The binder covers a patch of β-strands and adjoining loops on a cyanovirin-N domain-containing protein from Staphylotrichum. This surface is largely polar, mixing acidic side chains with an arginine, histidines, amides and a few hydrophobic residues.

Target sequence: MESFSNFHTSAKDIRVEEGHILAARLYDPLDKRSHYTSIDLNHCIGNVDGHFQWGAENFTESAENIRLSLEGPDSVPMLHAELKNSRGQFVDAEVNLSEHIGNRDASFLLDPECRPRSSM

The starting binder is a nanobody: DVQLQASGGGSVQAGGSLRLSCVASQNISDFADMGWYRQVPGSQRERVALIQGGEPEYAGSVEGRFTISRDNAKNSIYLQMNNLKPEDSAVYYCRAISEGFYWGQGTQVTVSS

Structure prediction before any mutation:
């Protein structure tokens, strides 16, 4: 059974580049190596009224101060940003990137329920 | 870890002034951005003022009334709040943003009509 979560448990060098590119070295059990790979979070995360929204798009269009923090003893990859809400205010927001992203053979595996409807 | 300590809150009548201070445990010159945020119960923290790189930025609701300043020698940032309104009542937090980010403990500001 494929896991659509917890990519961080088999990843190293987790980072977010350019505010929206999740990159890491993901372990591939088939060749027993780790490979650099990336996924564009703008294709699976948006901003709805100052909250990160899986299944939406292009959160960076209304975000500032985007950064990744590896939190807790398990180094959970938390994405933080200040998102513009419907009242035009920038508010602090966060989302756990491992909620809907796993590792399949050194590729990021996005939960299919988190793809934007127009691309499904 | 950087520790941030916000102070200077209190109660004031509408139209009054307060000056908030935030002292960091380490050199704030290492931070790209520092700012002030506020929160009322049940809401997200709202950005009030930010210093980064260039001119300060302010939320529209406080522009012209609040002034953020930074003193690297004292490891401090300040928020001068003038012409306070009841809707400015909140817990105010200072924040430092670098490769990580740090919240200070908040200070309560209460503005009565």

Numbering runs sequentially along each chain and follows no antibody scheme. All structures and binding outcomes here are a computer model's predictions, not measurements.

The nanobody's framework supplies much of the starting interface. Its R45 and R47 make backbone hydrogen bonds with target D92 and F90, respectively, and R47 also forms salt bridges with target E64 and E82. From CDR3, R95 pairs with target E82 and D92, while I97 and F101 lie against target R67. Each mutant is built on, and compared with, the best design so far, called the reference.

## Mutant 1: E57D

E57D, in CDR2, is predicted to impair binding. E57 sits near the like-charged target E64, and aspartate keeps that charge on a shorter side chain. The mutant cannot be placed reliably on the target, so its contacts offer no explanation.

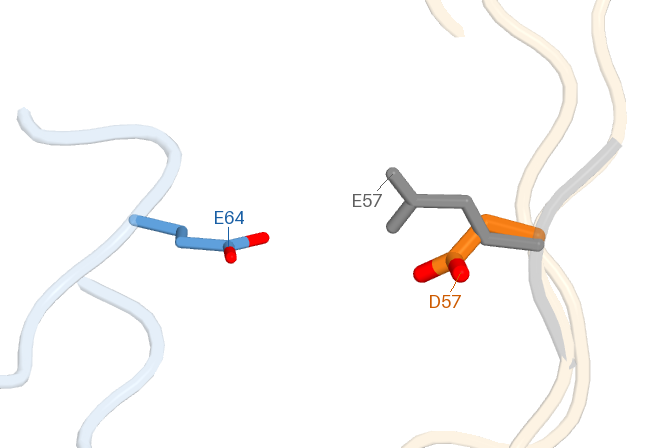
E57D overlaid on the reference pose near target E64, with the old side chain gray, the new one orange and the target blue. Throughout, dashed lines are the polar contacts of just the one model drawn; the text goes by what most predictions agree on, which may be fewer bonds.

## Mutant 2: I97L

The CDR3 mutation I97L is disfavored by the calculation. Isoleucine rests against target R67, whereas the leucine mutant's binding geometry is uncertain. The two residues are the same size, so the position of the branch may matter.

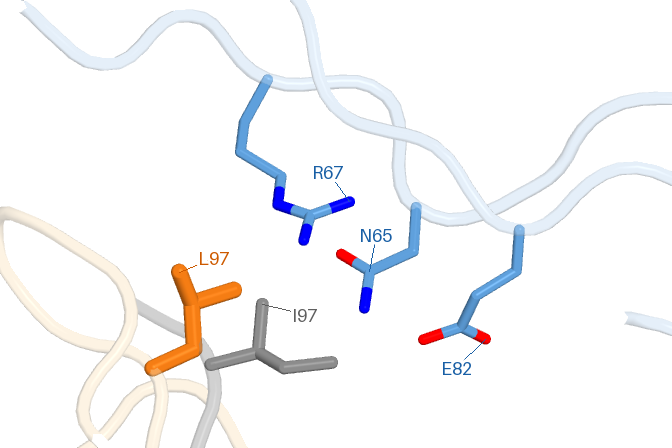
I97L with target N65, R67 and E82.

## Mutant 3: R95E and I97W

With R95E and I97W, the nanobody is predicted to bind more weakly. An acid replaces the arginine paired with target E82 and D92, and a bulky ring replaces the isoleucine beside target R67. No dependable pose emerges, and either repulsion or crowding could be responsible.

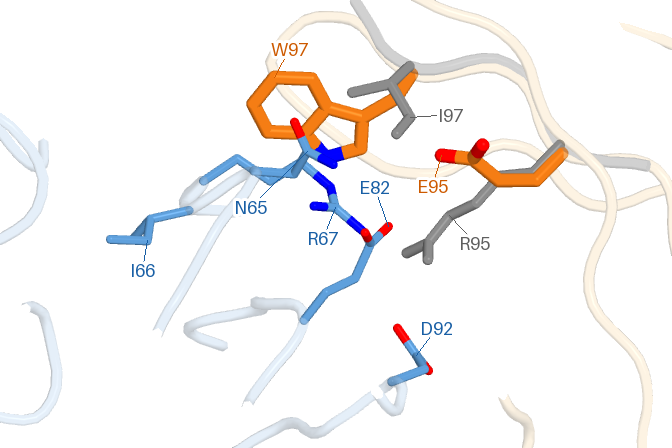
R95E and I97W overlaid on the reference pose, near target R67, E82 and D92.

## Mutant 4: F101D

F101D is computed to be unfavorable. The phenyl ring lies against target R67, S69 and H80. Aspartate could in principle pair with that arginine, but the model finds no convincing placement, suggesting that a small acid cannot substitute for the ring's broad surface.

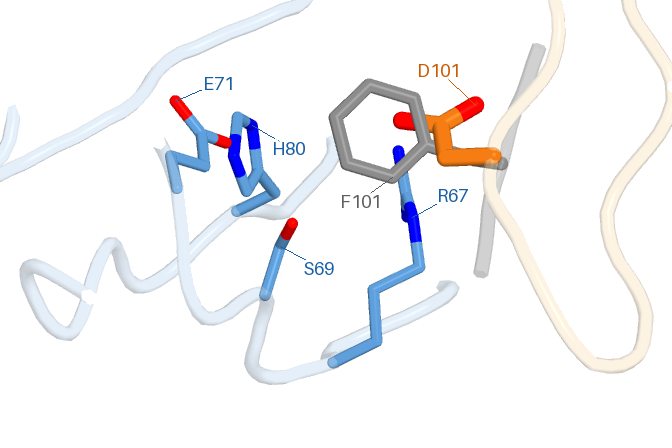
F101D superimposed on the reference pose, with target R67, S69 and H80.

## Mutant 5: R95Y and F101T

Together, R95Y and F101T are predicted to impair binding. Tyrosine lacks the charge that pairs with target E82 and D92, and threonine offers less surface to target R67, S69 and H80. The complex is poorly defined, and the two effects cannot be separated.

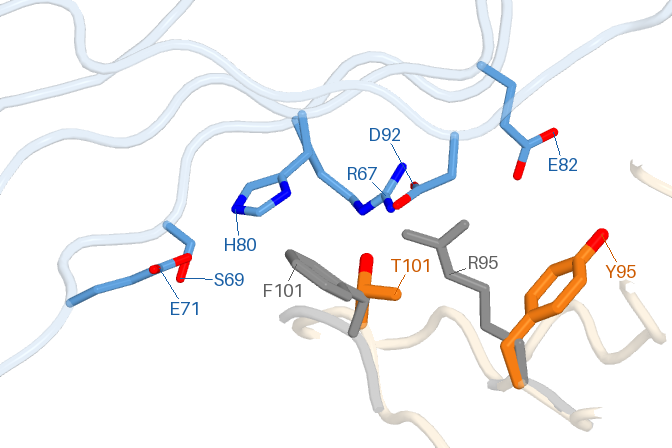
R95Y and F101T laid onto the reference pose, with target R67, H80, E82 and D92.

## Mutant 6: R95L

The R95L mutant is predicted to bind more weakly. Leucine cannot form the salt bridges to target E82 and D92, and no reliable pose remains. As a single mutation, it suggests that this acidic spot needs arginine's charged tip, beyond its hydrocarbon stem.

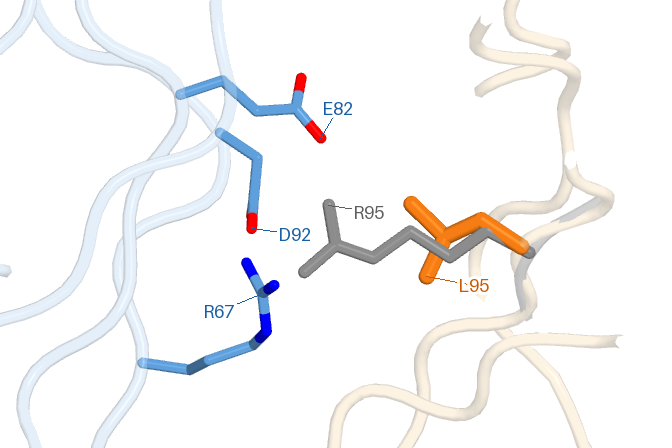
R95L overlaid on the reference pose, with target R67, E82 and D92.

## Mutant 7: E99Y and F101M

Combining E99Y with F101M in CDR3 is computed to be unfavorable. E99 has no persistent target contact, while F101 meets target R67, S69 and H80. Flexible methionine may be a poor replacement for a flat ring, but the mutant's placement is uncertain and the tyrosine could also contribute.

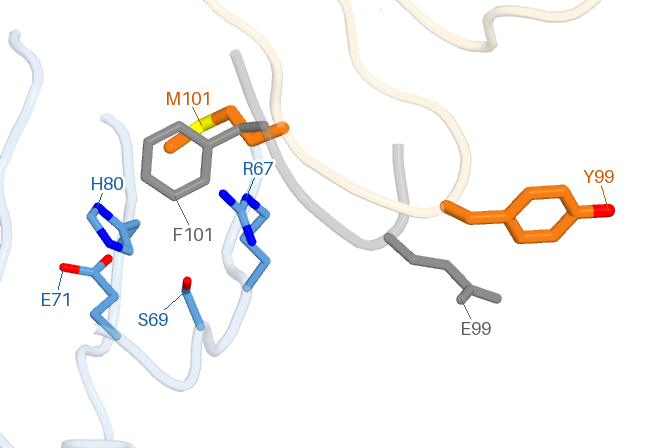
E99Y and F101M with target R67, S69 and H80.

## Mutant 8: F101Y

F101Y is disfavored by the calculation. It adds only a hydroxyl to the ring beside target R67, S69 and H80, yet the model no longer settles on a pose. The extra bulk, or the cost of stripping water from a polar group, may be responsible.

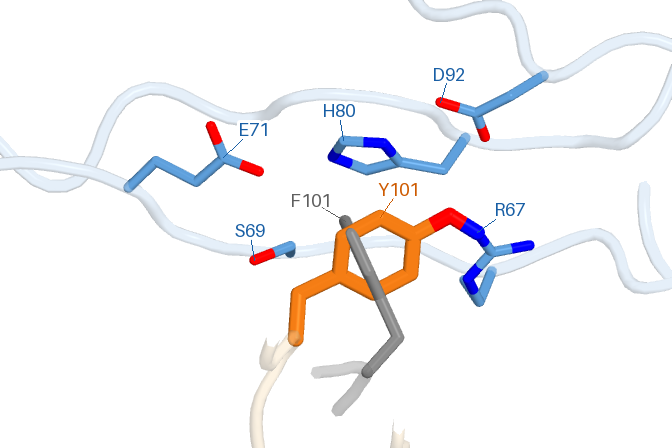
F101Y with target R67, S69, H80 and D92.

## Mutant 9: L50A and E57Y

The CDR2 pair L50A and E57Y is predicted to impair binding, so the starting design remains the reference. L50 only grazes target N65, and replacing E57 removes a like charge near target E64. These contacts do not explain the loss, and the new ones are unresolved.

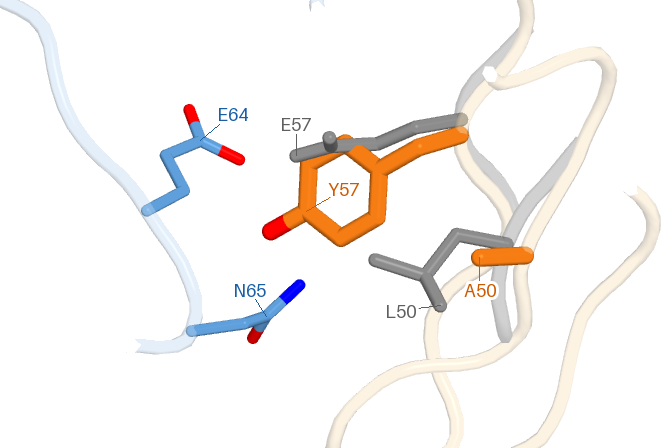
L50A and E57Y laid onto the reference pose, with target E64 and N65.

## Mutant 10: A32E and D33Q

With A32E and D33Q in CDR1, the nanobody is predicted to bind far more tightly, and it becomes the reference. Where A32 has no stable contact, E32 forms a salt bridge with target R67. Where D33 merely brushes target N65, the longer, neutral Q33 makes a hydrogen bond to it. Both plausibly help by reaching a complementary partner, though this mutant does not separate their contributions.

Other contacts shift as well. Framework E46 loses its contact with target Q89, and R95 pairs with target E82 but no longer D92. I97 now rests on target N65, and F101 on target N65, R67 and H80.

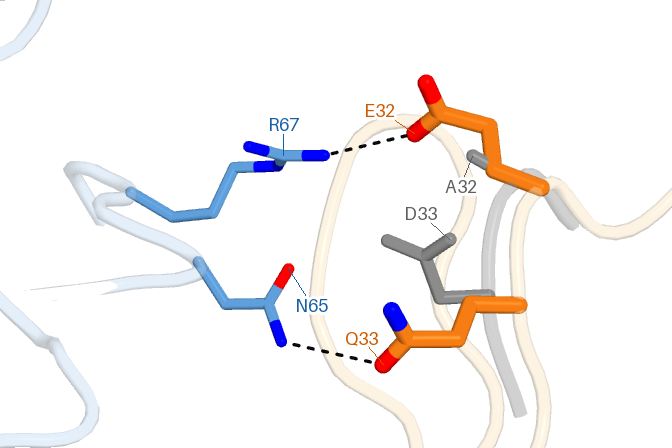
A32E and D33Q with target N65 and R67.

## Mutant 11: E32W

E32W is computed to be strongly unfavorable. The salt bridge to target R67 disappears, and tryptophan only skims target N65. I97 also loses its packing with target N65, and F101 with target H80. Since Q33 is unchanged, the result points to the value of glutamate at 32, although tryptophan's bulk may add its own penalty.

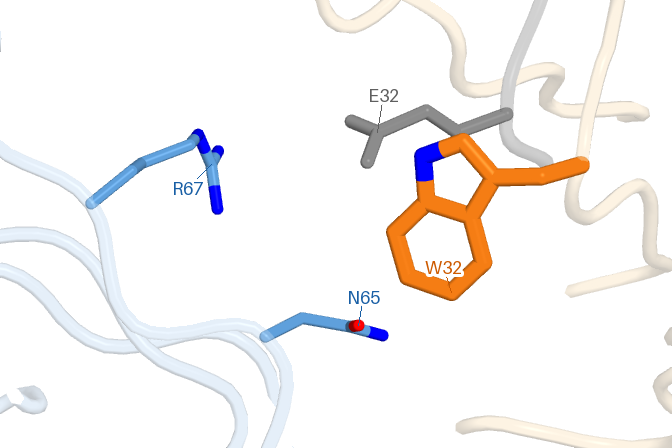
E32W with target N65 and R67.

## Mutant 12: L50I and F101W

L50I with F101W leaves predicted binding about the same, and neither is carried forward. Position 50 loses its faint contact with target N65. W101 still covers target R67 and H80, though not N65, suggesting that a larger aromatic ring can fit here, at least alongside I50.

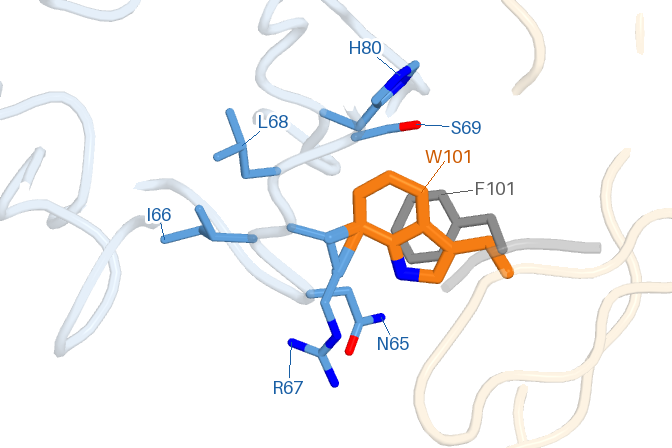
F101W with target N65, R67 and H80.

## Mutant 13: R95D

R95D is predicted to impair binding severely. The salt-bridge partner of target E82 becomes a short acid that would be expected to repel it, and the binder has no clear placement. This agrees with R95L in suggesting a need for positive charge.

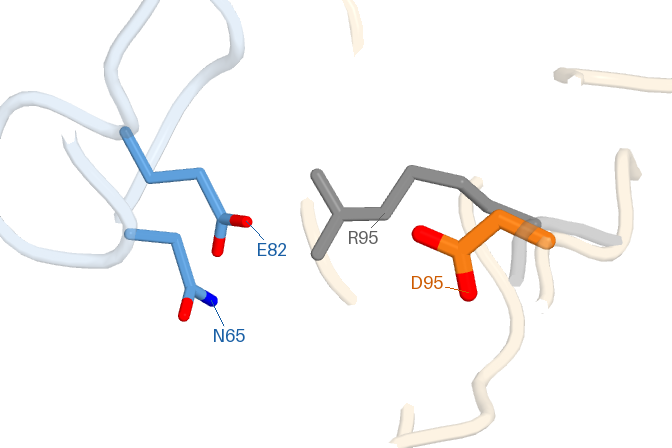
R95D overlaid on the reference pose, with target N65 and E82.

## Mutant 14: S98G and F101Y

The CDR3 pair S98G and F101Y is disfavored by the calculation. Glycine gives up serine's light touch on target R67. Tyrosine keeps the packing with target R67 but loses N65 and H80, while binder E46 regains target Q89. Reduced ring contact is a plausible cause, since F101Y is also disfavored alone.

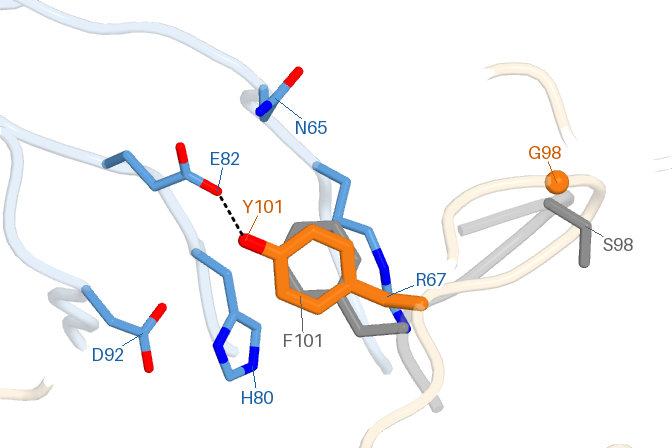
S98G and F101Y with target N65, R67 and H80.

## Mutant 15: L50D and R95G

The mutant carrying L50D and R95G is predicted to bind much more weakly. Glycine removes the side chain that pairs with target E82, and aspartate puts a charge where leucine grazes target N65. No trustworthy pose results. Losing R95 probably matters, but L50D may add to the cost.

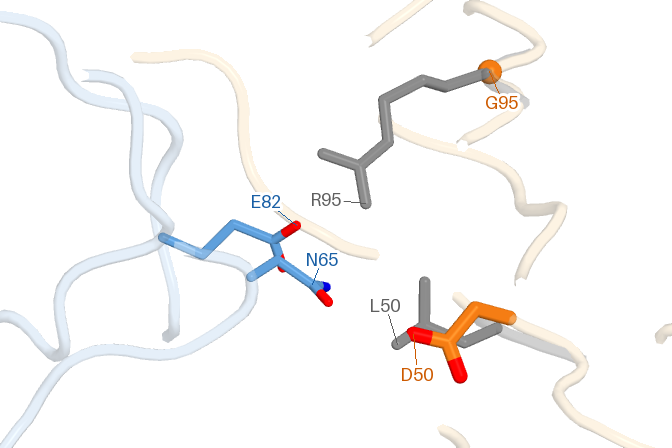
L50D and R95G superimposed on the reference pose, with target N65 and E82.

## Mutant 16: R95L and I97T

R95L with I97T is strongly disfavored by the calculation. The charge facing target E82 is gone, the side chain against target N65 becomes smaller and more polar, and the pose is uncertain. R95L is unfavorable alone in the starting design, so threonine's share is unclear.

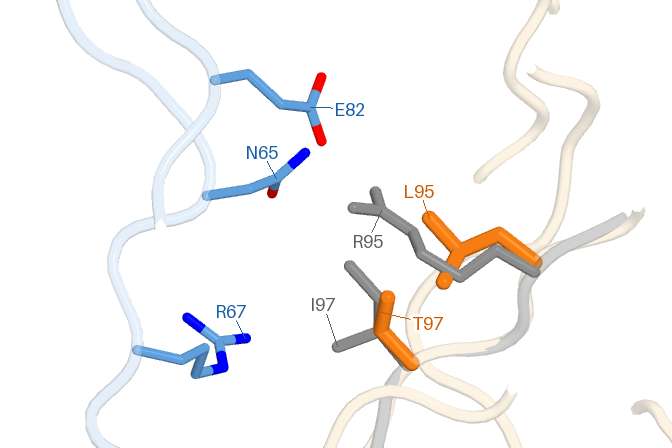
R95L and I97T laid onto the reference pose, with target N65, R67 and E82.

## Mutant 17: I97P and S98D

Introducing I97P and S98D is computed to be highly unfavorable. In the reference, I97 lies against target N65 and S98 brushes target R67, but the mutant's contacts cannot be assigned. Proline restricts the backbone and may distort CDR3, outweighing any attraction between aspartate and the target arginine.

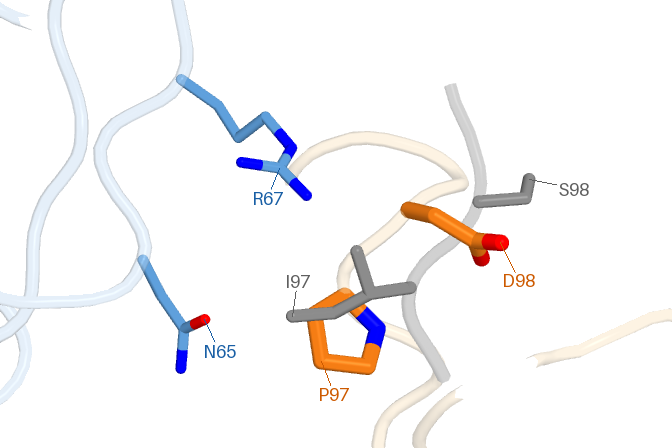
I97P and S98D overlaid on the reference pose, with target N65 and R67.

## Mutant 18: E99G

E99G is predicted to improve binding, and it joins A32E and D33Q in the reference. Position 99 makes only marginal contact with target R67 before and after, so contacts do not explain the gain. Glycine may let CDR3 turn with less strain.

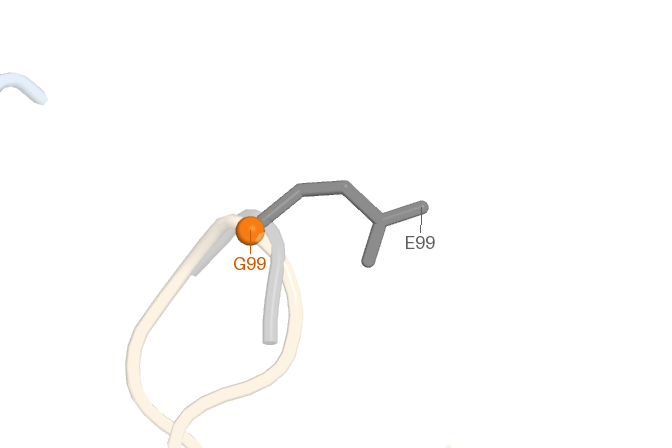
E99G, with no target residue close enough to be drawn.

## Mutant 19: G99T and F101Y

G99T together with F101Y is predicted to impair binding. Threonine loses the marginal contact with target R67. Tyrosine keeps the packing with target R67 and H80, and trades packing against target N65 for a hydrogen bond to its backbone. Lost glycine flexibility or the cost of burying the hydroxyl may outweigh that bond.

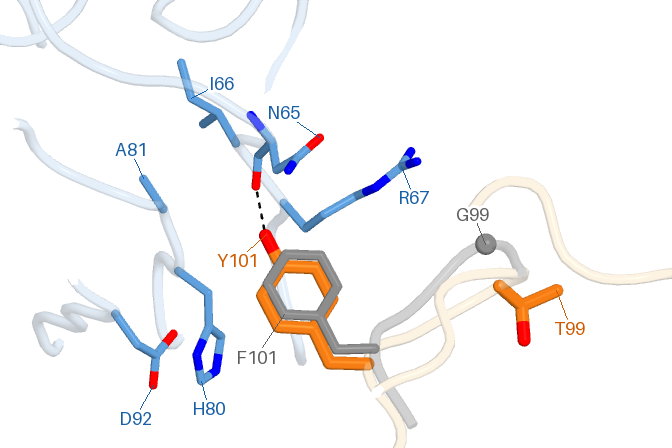
G99T and F101Y with target N65, R67 and H80.

## What the target wants from a binder

The best design is mutant 18, which carries A32E, D33Q and E99G. Its interface is modelled with confidence, and it is predicted to bind far more tightly than the starting nanobody.

Final sequence: DVQLQASGGGSVQAGGSLRLSCVASQNISDFEQMGWYRQVPGSQRERVALIQGGEPEYAGSVEGRFTISRDNAKNSIYLQMNNLKPEDSAVYYCRAISGGFYWGQGTQVTVSS

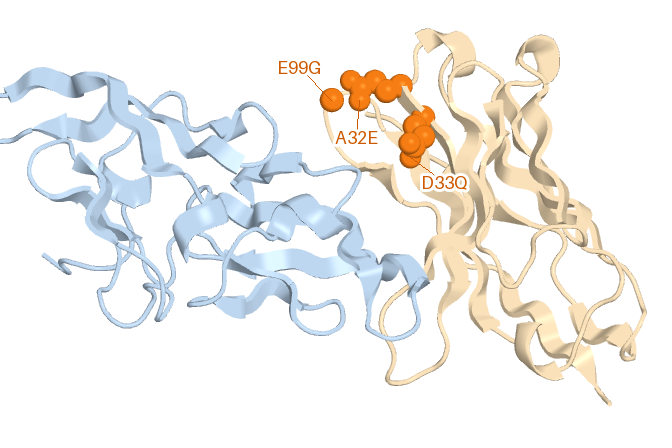
The whole final complex, with the target pale blue, the binder pale orange and the side chains that differ from the start as orange spheres.

The modelled interface rests on framework residues that no mutant tests. Y37 hydrogen-bonds to target E82, Q44 to the backbone of target G50 and D92, and E46 to target Q89. R45 and R47 pair with the target backbone at D92 and F90, and R47 complements the charges of target E64 and E82.

Around this base, the predictions favor matched polar partners: glutamate at binder position 32 for target R67, accompanied by glutamine at 33 for target N65, and arginine at 95 for target E82. In CDR3 they also favor isoleucine at 97, glycine at 99 and phenylalanine at 101, where tryptophan appears tolerated alongside L50I.

They disfavor every tested replacement of R95 or I97, tryptophan at 32, aspartate at 57, and tyrosine or the tested nonaromatic residues at 101, though several of these appear only in double mutants. Even conservative mutations such as I97L and F101Y carry a predicted cost, so shape appears to matter as well as chemical class.